The target was a virion structural protein from Agricanvirus.

Target sequence: MKQVAANVNVLSVDYRFGAKQMETYAKFITDALTAGRKVFIYADKEARAKVNELFPNVLGQEVMEKVLVRAYPISELTAVNVGRGMSNMSAIFISETGRYTDLITKTFSVVTGHDALIVECSEVVA

Starting antibody Fv: VH: QVQLQESGPGLVKPSQTLSLTCSFSGFSLTSKSSGVGWIRQPSGKGLEWLAHILYSGKTYYNPSLKSRLTISKDTSKNQVSLKITSVTAADTAVYFCAHGKRGPGTLSYWGQGTLVTVSS VL: DIQMTQSTSSLSASVGDRVTITCRASQSVDERLNWYQQKPGKAVKLLIYYADLDKSGVPSRFSGSGSGTDYTLTISSLQQEDFATYFCQQFLNRTVTFGQGTKLEIK

Backbone model:
């Protein structure tokens, strides 16, 4: 995991939903909720399906009721706007390529009380 | 394979308590992702959500019916029960149970339904 | 209480048609919206969840879209087995309400 700003870390993985990755996501979410932060997951369509299938098994349904799952930004305008409407926000960004990592990093690095985990995945080799 | 089957009395007299049982297989209420809900449909009408119960025992009720509803589970038997007190003809409907993974919200697998008629 | 309105109760179409079914919420449901298919004598099927996510095993001709208060279910090329009643359903704030349904009939 590489820290790219004080409050932004990038996780580069071969698999987005392996056991190690799930432990990382669960810790980030649990720590954020304990700190009183609002928790978001911004993910592409395939990843949102996996989040809804797998995360309740690890975190439980009561925790997952507190987690907001959103579409990953599809434009530069959307990527810039993700963090600007909220205070004390923790967000996981799940994409295959890390699209908009620089914009998300810039947006989150200027907002006090935000943090982000940006997940980038190489194409999965079977 | 997830399967759910409703069972009930078929006919209930007004003012009595309606008791329904959902028996299921292919999942267990020991899993943090497991929940079962109840939905009904009067003949020729839309769907009305009634209640939901999670693996933890946490319950959710339709606010308009809450005073008459009790949902409970028997995890060892893979069963969920619903009771509706003080029934009237308005409670005549097909009753469905359904499985969902994220609270009462998304009902991924449904039973075939069981008809309950409230009549003298 | 969040009310879900399907303004069309009945819709006639032919096999091969592109069909769009709409659903409007009385307030924003923030994509907490599912679509279900009901046929007489059959278990209800989940088609689409969270506005646009496909349930496993659902044909690719079914798609969902929308945000805020306005949502649609689209069938890109209608098949004989698609004649059914379609319900939208919201699940914001731990409450569940269904639209009244749209019956899709053979023209």
């Amino acid at each position: 995991m590489k820290q790219v700003a004080a409050n932004v870390n990038v996780l580069s993985v071969d698999y987005r939903f392996g056991a190690k990755q799930m432990e990382t996501y669960a810790k980030f979410i649990t720590d954020a909720l304990t700190a009183g932060r609002k928790v978001f997951i911004y993910a592409d369509k395939e990843a949102r399906a996996k989040v809804n299938e797998l995360f309740p098994n690890v975190l439980g349904q009561e925790v997952m009721e507190k987690v907001l799952v959103r579409a990953y930004p599809i434009s530069e305008l959307t990527a810039v706007n993700v963090g600007r409407g909220m205070s004390n926000m923790s967000a996981i960004f799940i994409s295959e390529t890390g699209r908009y990592t620089d914009l998300i990093t810039k947006t989150f690095s200027v907002v006090t009380g935000h943090d982000a985990l940006i997940v980038e995945c190489s194409e999965v080799v079977a | 394979q997830v399967q759910l089957q409703e069972s009930g009395p078929g006919l209930v007299k007004p003012s009595q308590t309606l008791s329904l049982t959902c028996s299921f297989s292919g999942f267990s209420l020991t899993s943090k992702s497991s929940g079962v809900g109840w939905i009904r449909q009067p003949s020729g009408k839309g769907l009305e959500w009634l209640a939901h119960i999670l693996y933890s025992g946490k319950t959710y009720y339709n606010p308009s019916l809450k005073s008459r509803l009790t949902i409970s589970k028997d995890t060892s038997k893979n069963q969920v029960s619903l009771k509706i007190t003080s029934v009237t003809a308005a409670d005549t409907a097909v009753y469905f149970c359904a499985h969902g993974k994220r609270g009462p919200g998304t009902l991924s697998y449904w039973g075939q339904g069981t008809l309950v008629t409230v009549s003298s | 209480d969040i009310q879900m309105t399907q303004s069309t109760s009945s819709l006639s179409a032919s096999v091969g048609d592109r069909v769009t079914i709409t659903c409007r919420a009385s307030q924003s449901v923030d994509e907490r919206l599912n679509w279900y298919q009901q046929k007489p004598g059959k278990a209800v099927k989940l088609l689409i969840y969270y506005a646009d996510l496909d349930k496993s095993g659902v044909p690719s001709r079914f798609s969902g879209s929308g945000s805020g208060t306005d949502y649609t279910l689209t069938i890109s090329s209608l098949q004989q087995e698609d004649f059914a009643t379609y319900f939208c359903q919201q699940f914001l704030n731990r409450t569940v309400t269904f639209g009244q349904g749209t019956k899709l009939e053979i023209k």

The site comprised a largely helical stretch from K45 to K66, the strand L68–R70 and nearby loop residues. Binder residues carry the prefix VH or VL, and target residues carry none. Numbering is sequential along each chain and follows no antibody scheme. All structures and outcomes reflect a prediction model's picture of the interface, not laboratory measurements.

## Design 1

VL D30Y gave a far better predicted binder than the starting Fv and became the current lead. In CDR-L1, the aspartate had formed a salt bridge with R70, whereas the tyrosine lay against F40, L68, R70 and M86. The pose shifted: VL E31 paired with R70, VL R32 hydrogen-bonded to the M64 backbone, and VH K32 lost its contacts with G60 and Q61. Covering a largely nonpolar patch while R70 kept an acidic partner probably explained the gain.

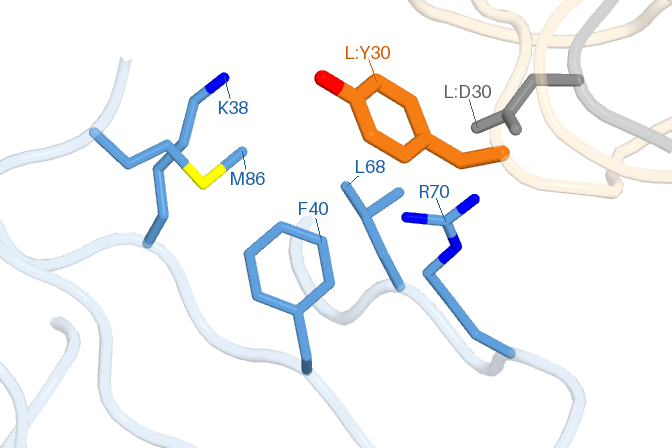
VL D30Y, with the old side chain gray, the new one orange, and target residues including F40, L68, R70 and M86 blue. The close-ups each come from a single predicted structure, whose polar contacts are dashed; the discussion ignores those that don't recur across predictions.

## Design 2

VL R32L was predicted to be severely damaging and was not kept. This CDR-L1 arginine had hydrogen-bonded to the backbone of M64, E65 and V67 while resting against E65 and L68. With leucine, the Fv could not be placed reliably, plausibly because that side chain offers no hydrogen bonds to backbone carbonyls.

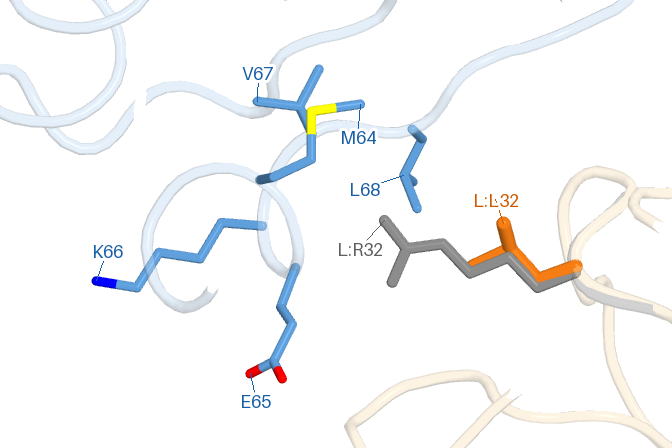
VL R32L superimposed on the current lead's pose, beside target residues M64 to L68.

## Design 3

VL R32W produced a much poorer predicted binder, leaving the current lead in place. Its binding mode was too uncertain to assign contacts. Tryptophan has one donor on a rigid ring, which presumably could not reproduce the arginine's bonds to M64, E65 and V67.

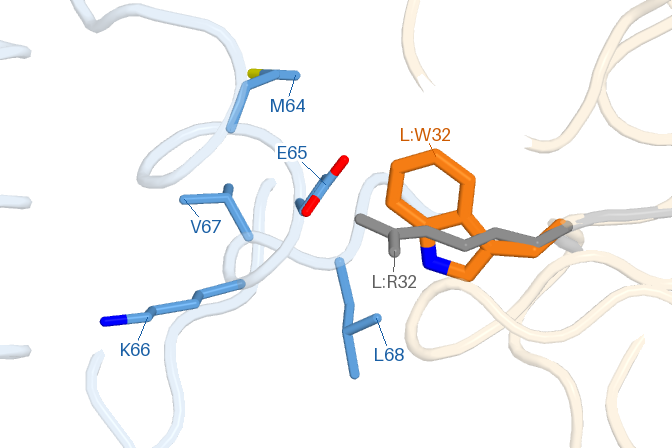
VL R32W overlaid on the current lead's pose, with target residues M64 to L68.

## Design 4

The CDR-L3 swap VL R94G was predicted to be advantageous and was carried forward. A salt bridge with E65 gave way to a backbone hydrogen bond with the same residue. Elsewhere, VH K32 engaged V58, G60 and Q61, while VL E31 lost its packing against R70 but kept the salt bridge. Removing the long side chain may have let the loop's main chain approach E65.

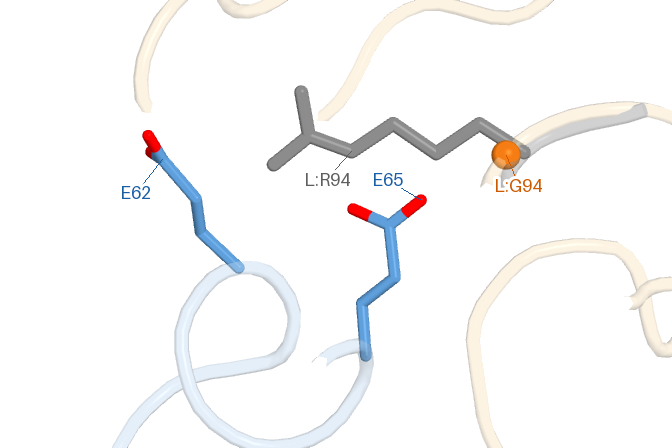
VL R94G with target residues E62 and E65.

## Design 5

VH K101L left predicted binding about the same and was not adopted. The CDR-H3 lysine had only grazed N52, P56 and Q61, and the leucine made a backbone hydrogen bond to Q61. The positive charge therefore seemed to contribute little.

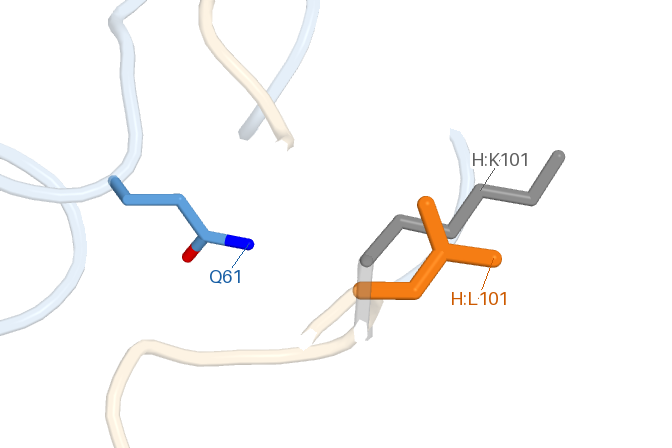
VH K101L beside target residue Q61.

## Design 6

With VL L53S, the Fv was a poorer predicted binder, so leucine stayed. In CDR-L2, it had nestled against K45, R48 and A49, whereas serine scarcely reached A49 and N52. VL D52 exchanged its backbone hydrogen bond to K45 for packing, and the salt bridge from VL D54 to K45 disappeared. Serine was probably too small and polar to cover this helix face.

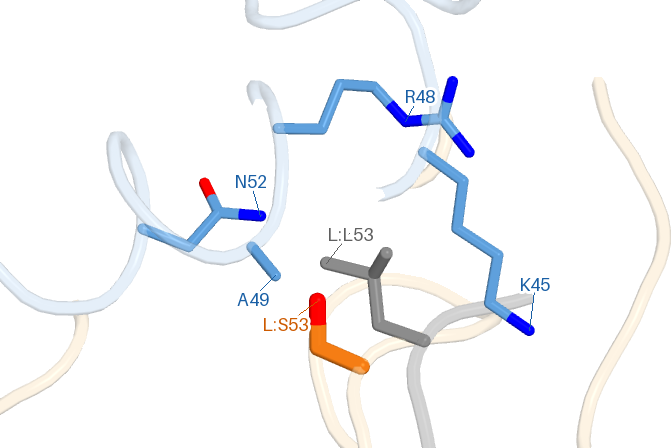
VL L53S with target residues K45, R48, A49 and N52.

## Design 7

VH Y60K + VL R32N was predicted to be damaging, and neither swap was kept. In CDR-H2, the tyrosine's hydrogen bond and packing with E65 became a lysine salt bridge. The shorter VL N32 lost the arginine's bonds to the target backbone and merely brushed L68, while several VH contacts rearranged. Designs 2 and 3 made the arginine's loss a likely cause, but the effects of the two swaps could not be separated.

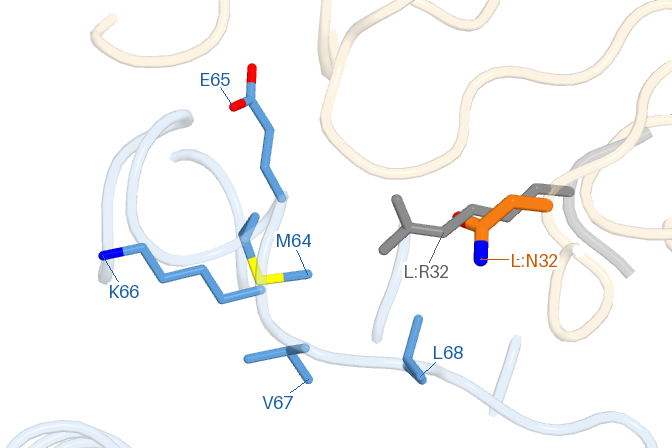
VL R32N beside target residues M64 to L68.

## Design 8

VH S33G + VL N93T yielded a poorer predicted binder and was set aside. The CDR-H1 serine had contacted P56 and hydrogen-bonded with N57 and Q61, but glycine retained only a faint contact with Q61. In CDR-L3, the asparagine had skimmed E65, and threonine made no lasting contact. VH K32 also let go of V58, G60 and Q61, although VH K58 gained a salt bridge with E62. A loosened CDR-H1 may have been responsible, but neither swap was tested alone.

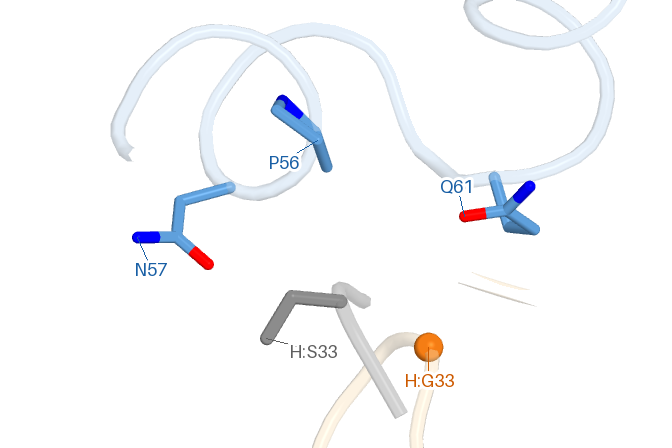
VH S33G with target residues P56, N57 and Q61.

## Design 9

VL D54P was predicted to be tolerated, with no clear gain, and the current lead stood. Proline gave up the CDR-L2 salt bridge with K45 and found no stable partner, while VL E31 gained a hydrogen bond to the A71 backbone. The charge pair with K45 appeared dispensable.

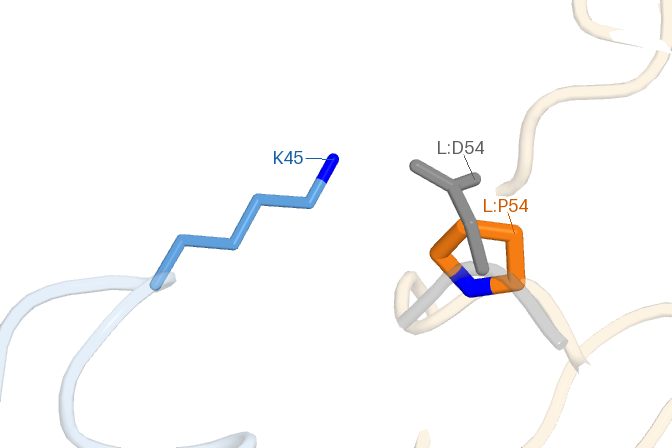
VL D54P beside target residue K45.

## Design 10

VL E31Q made the Fv a far poorer predicted binder and was dropped. The CDR-L1 glutamate had formed a salt bridge with R70 and leaned on A71, and the variant gave no dependable pose. Because glutamine is similar in size but neutral, the charge opposite R70 was probably what mattered.

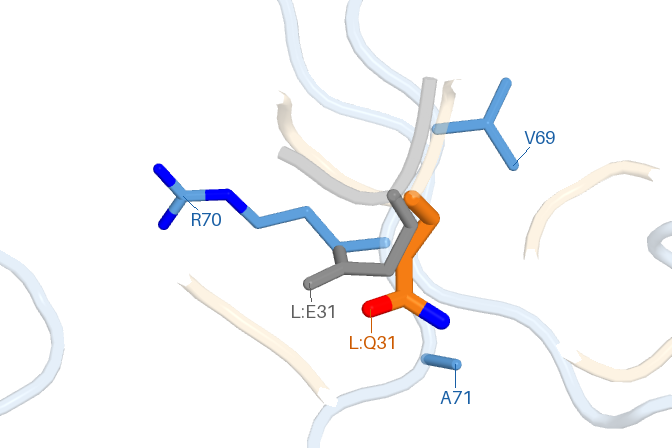
VL E31Q placed on the current lead's pose, with target residues V69, R70 and A71.

## Design 11

VH G100L + VH R102G, both in CDR-H3, gave a better predicted binder that became the current lead. Neither glycine nor leucine at VH position 100 touched the target consistently. VH R102 had made only glancing contact with N52, E53 and Q61, as glycine did with N52 and Q61. VH Y60 lost its hold on E65. These contacts did not explain the improvement, and neither swap could be credited alone.

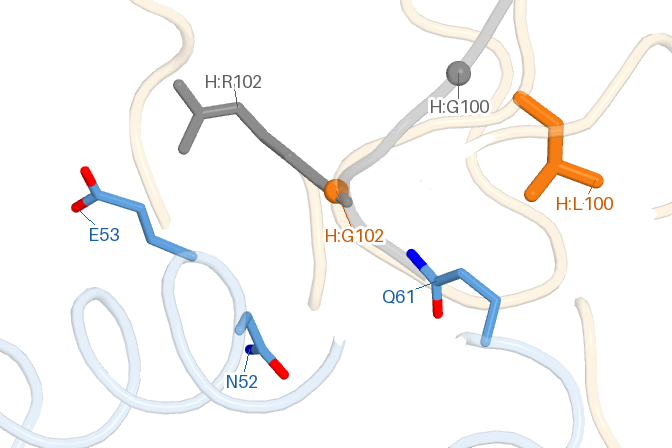
VH G100L + VH R102G with target residues N52, E53 and Q61.

## Design 12

VH S56K was predicted to be neutral and was not carried forward. The CDR-H2 serine had hydrogen-bonded to E62, but lysine made no persistent contact despite its complementary charge. VH L100 gained packing against Q61 as VH Y55 left G60. The serine's bond seemed to be of modest importance.

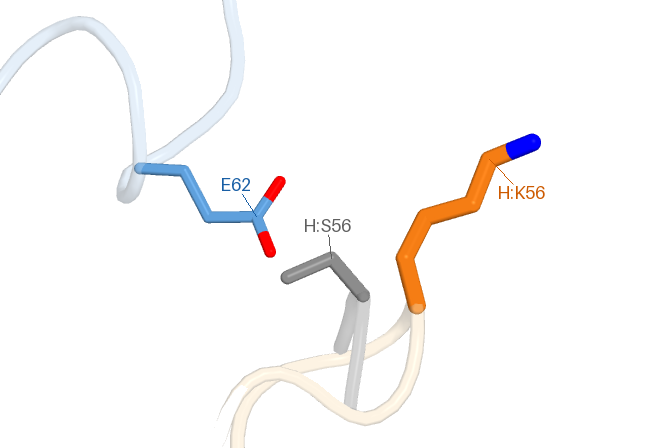
VH S56K beside target residue E62.

## Design 13

Predicted binding was essentially unchanged by VL Y30L, and tyrosine was retained. Leucine sat against L68 and R70, as tyrosine did in the current lead. VH Y60 regained E65, and VH P104 met Q61 as VH L54 left it. Together with design 1, this suggested that the position needed nonpolar bulk, whether aromatic or aliphatic.

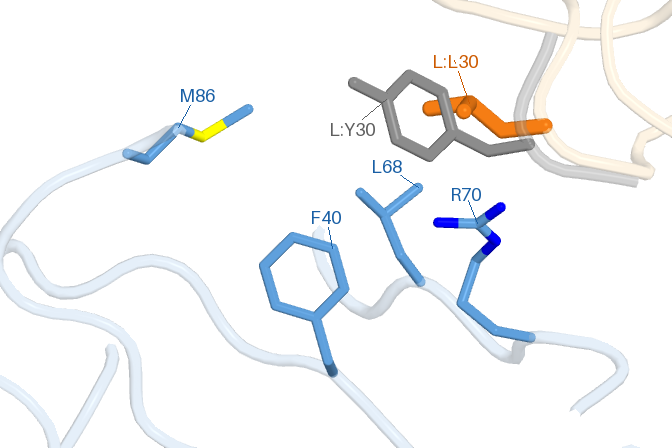
VL Y30L with target residues F40, L68, R70 and M86.

## Design 14

VL L53W was predicted to be strongly damaging and was discarded. Tryptophan contacted K45 and A49, as leucine had, but the salt bridge from VL D54 to K45 broke. Since design 9 had lost that bridge without penalty, a poor fit of the bulky ring against the helix was the likelier cause.

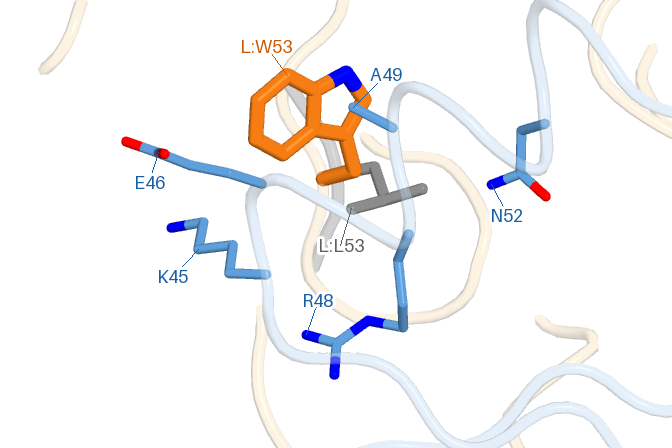
VL L53W with target residues including K45, R48 and A49.

## Design 15

VL L53Y resulted in a poorer predicted binder and did not replace the current lead. Tyrosine preserved the packing against K45 and A49 and added a hydrogen bond to the K45 backbone. However, VL D52 and VL D54 lost their salt bridges with R48 and K45, respectively. With serine and tryptophan also disfavored, this position appeared to suit a medium-sized aliphatic side chain.

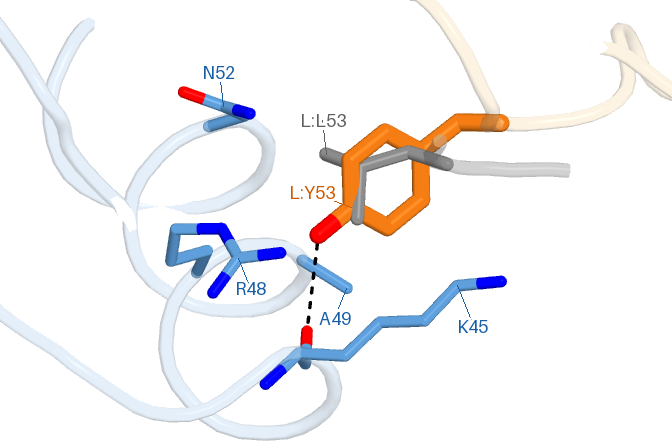
VL L53Y with target residues K45, R48, A49 and N52.

## Final design and target preferences

The best design overall was design 11, carrying VL D30Y + VL R94G + VH G100L + VH R102G. It was a far better predicted binder than the start, with a confidently modelled interface.

Final sequence: VH: QVQLQESGPGLVKPSQTLSLTCSFSGFSLTSKSSGVGWIRQPSGKGLEWLAHILYSGKTYYNPSLKSRLTISKDTSKNQVSLKITSVTAADTAVYFCAHLKGGPGTLSYWGQGTLVTVSS VL: DIQMTQSTSSLSASVGDRVTITCRASQSVYERLNWYQQKPGKAVKLLIYYADLDKSGVPSRFSGSGSGTDYTLTISSLQQEDFATYFCQQFLNGTVTFGQGTKLEIK

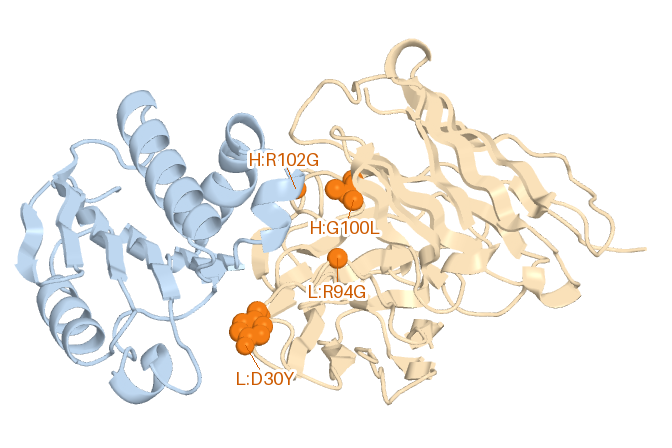
The whole final complex, with the target pale blue, the binder pale orange and side chains that differ from the start as orange spheres.

The predictions favored an interface anchored by CDR-L1: tyrosine or leucine at VL position 30 against L68 and R70, a negative charge at VL E31 facing R70, and VL R32 donating hydrogen bonds to the backbone of M64, E65 and V67. They also favored leucine at VL position 53 against K45 and A49, and glycine over arginine at VL position 94 beside E65. Support for keeping VH S33, and for VH L100 with VH G102, came only from paired swaps.

VH S56, VH K101 and VL D54 each tolerated the one replacement tried. The changes to avoid, according to the predictions, were neutralizing VL E31, replacing VL R32, returning VL position 30 to aspartate, and exchanging VL L53 for a small polar or large aromatic residue.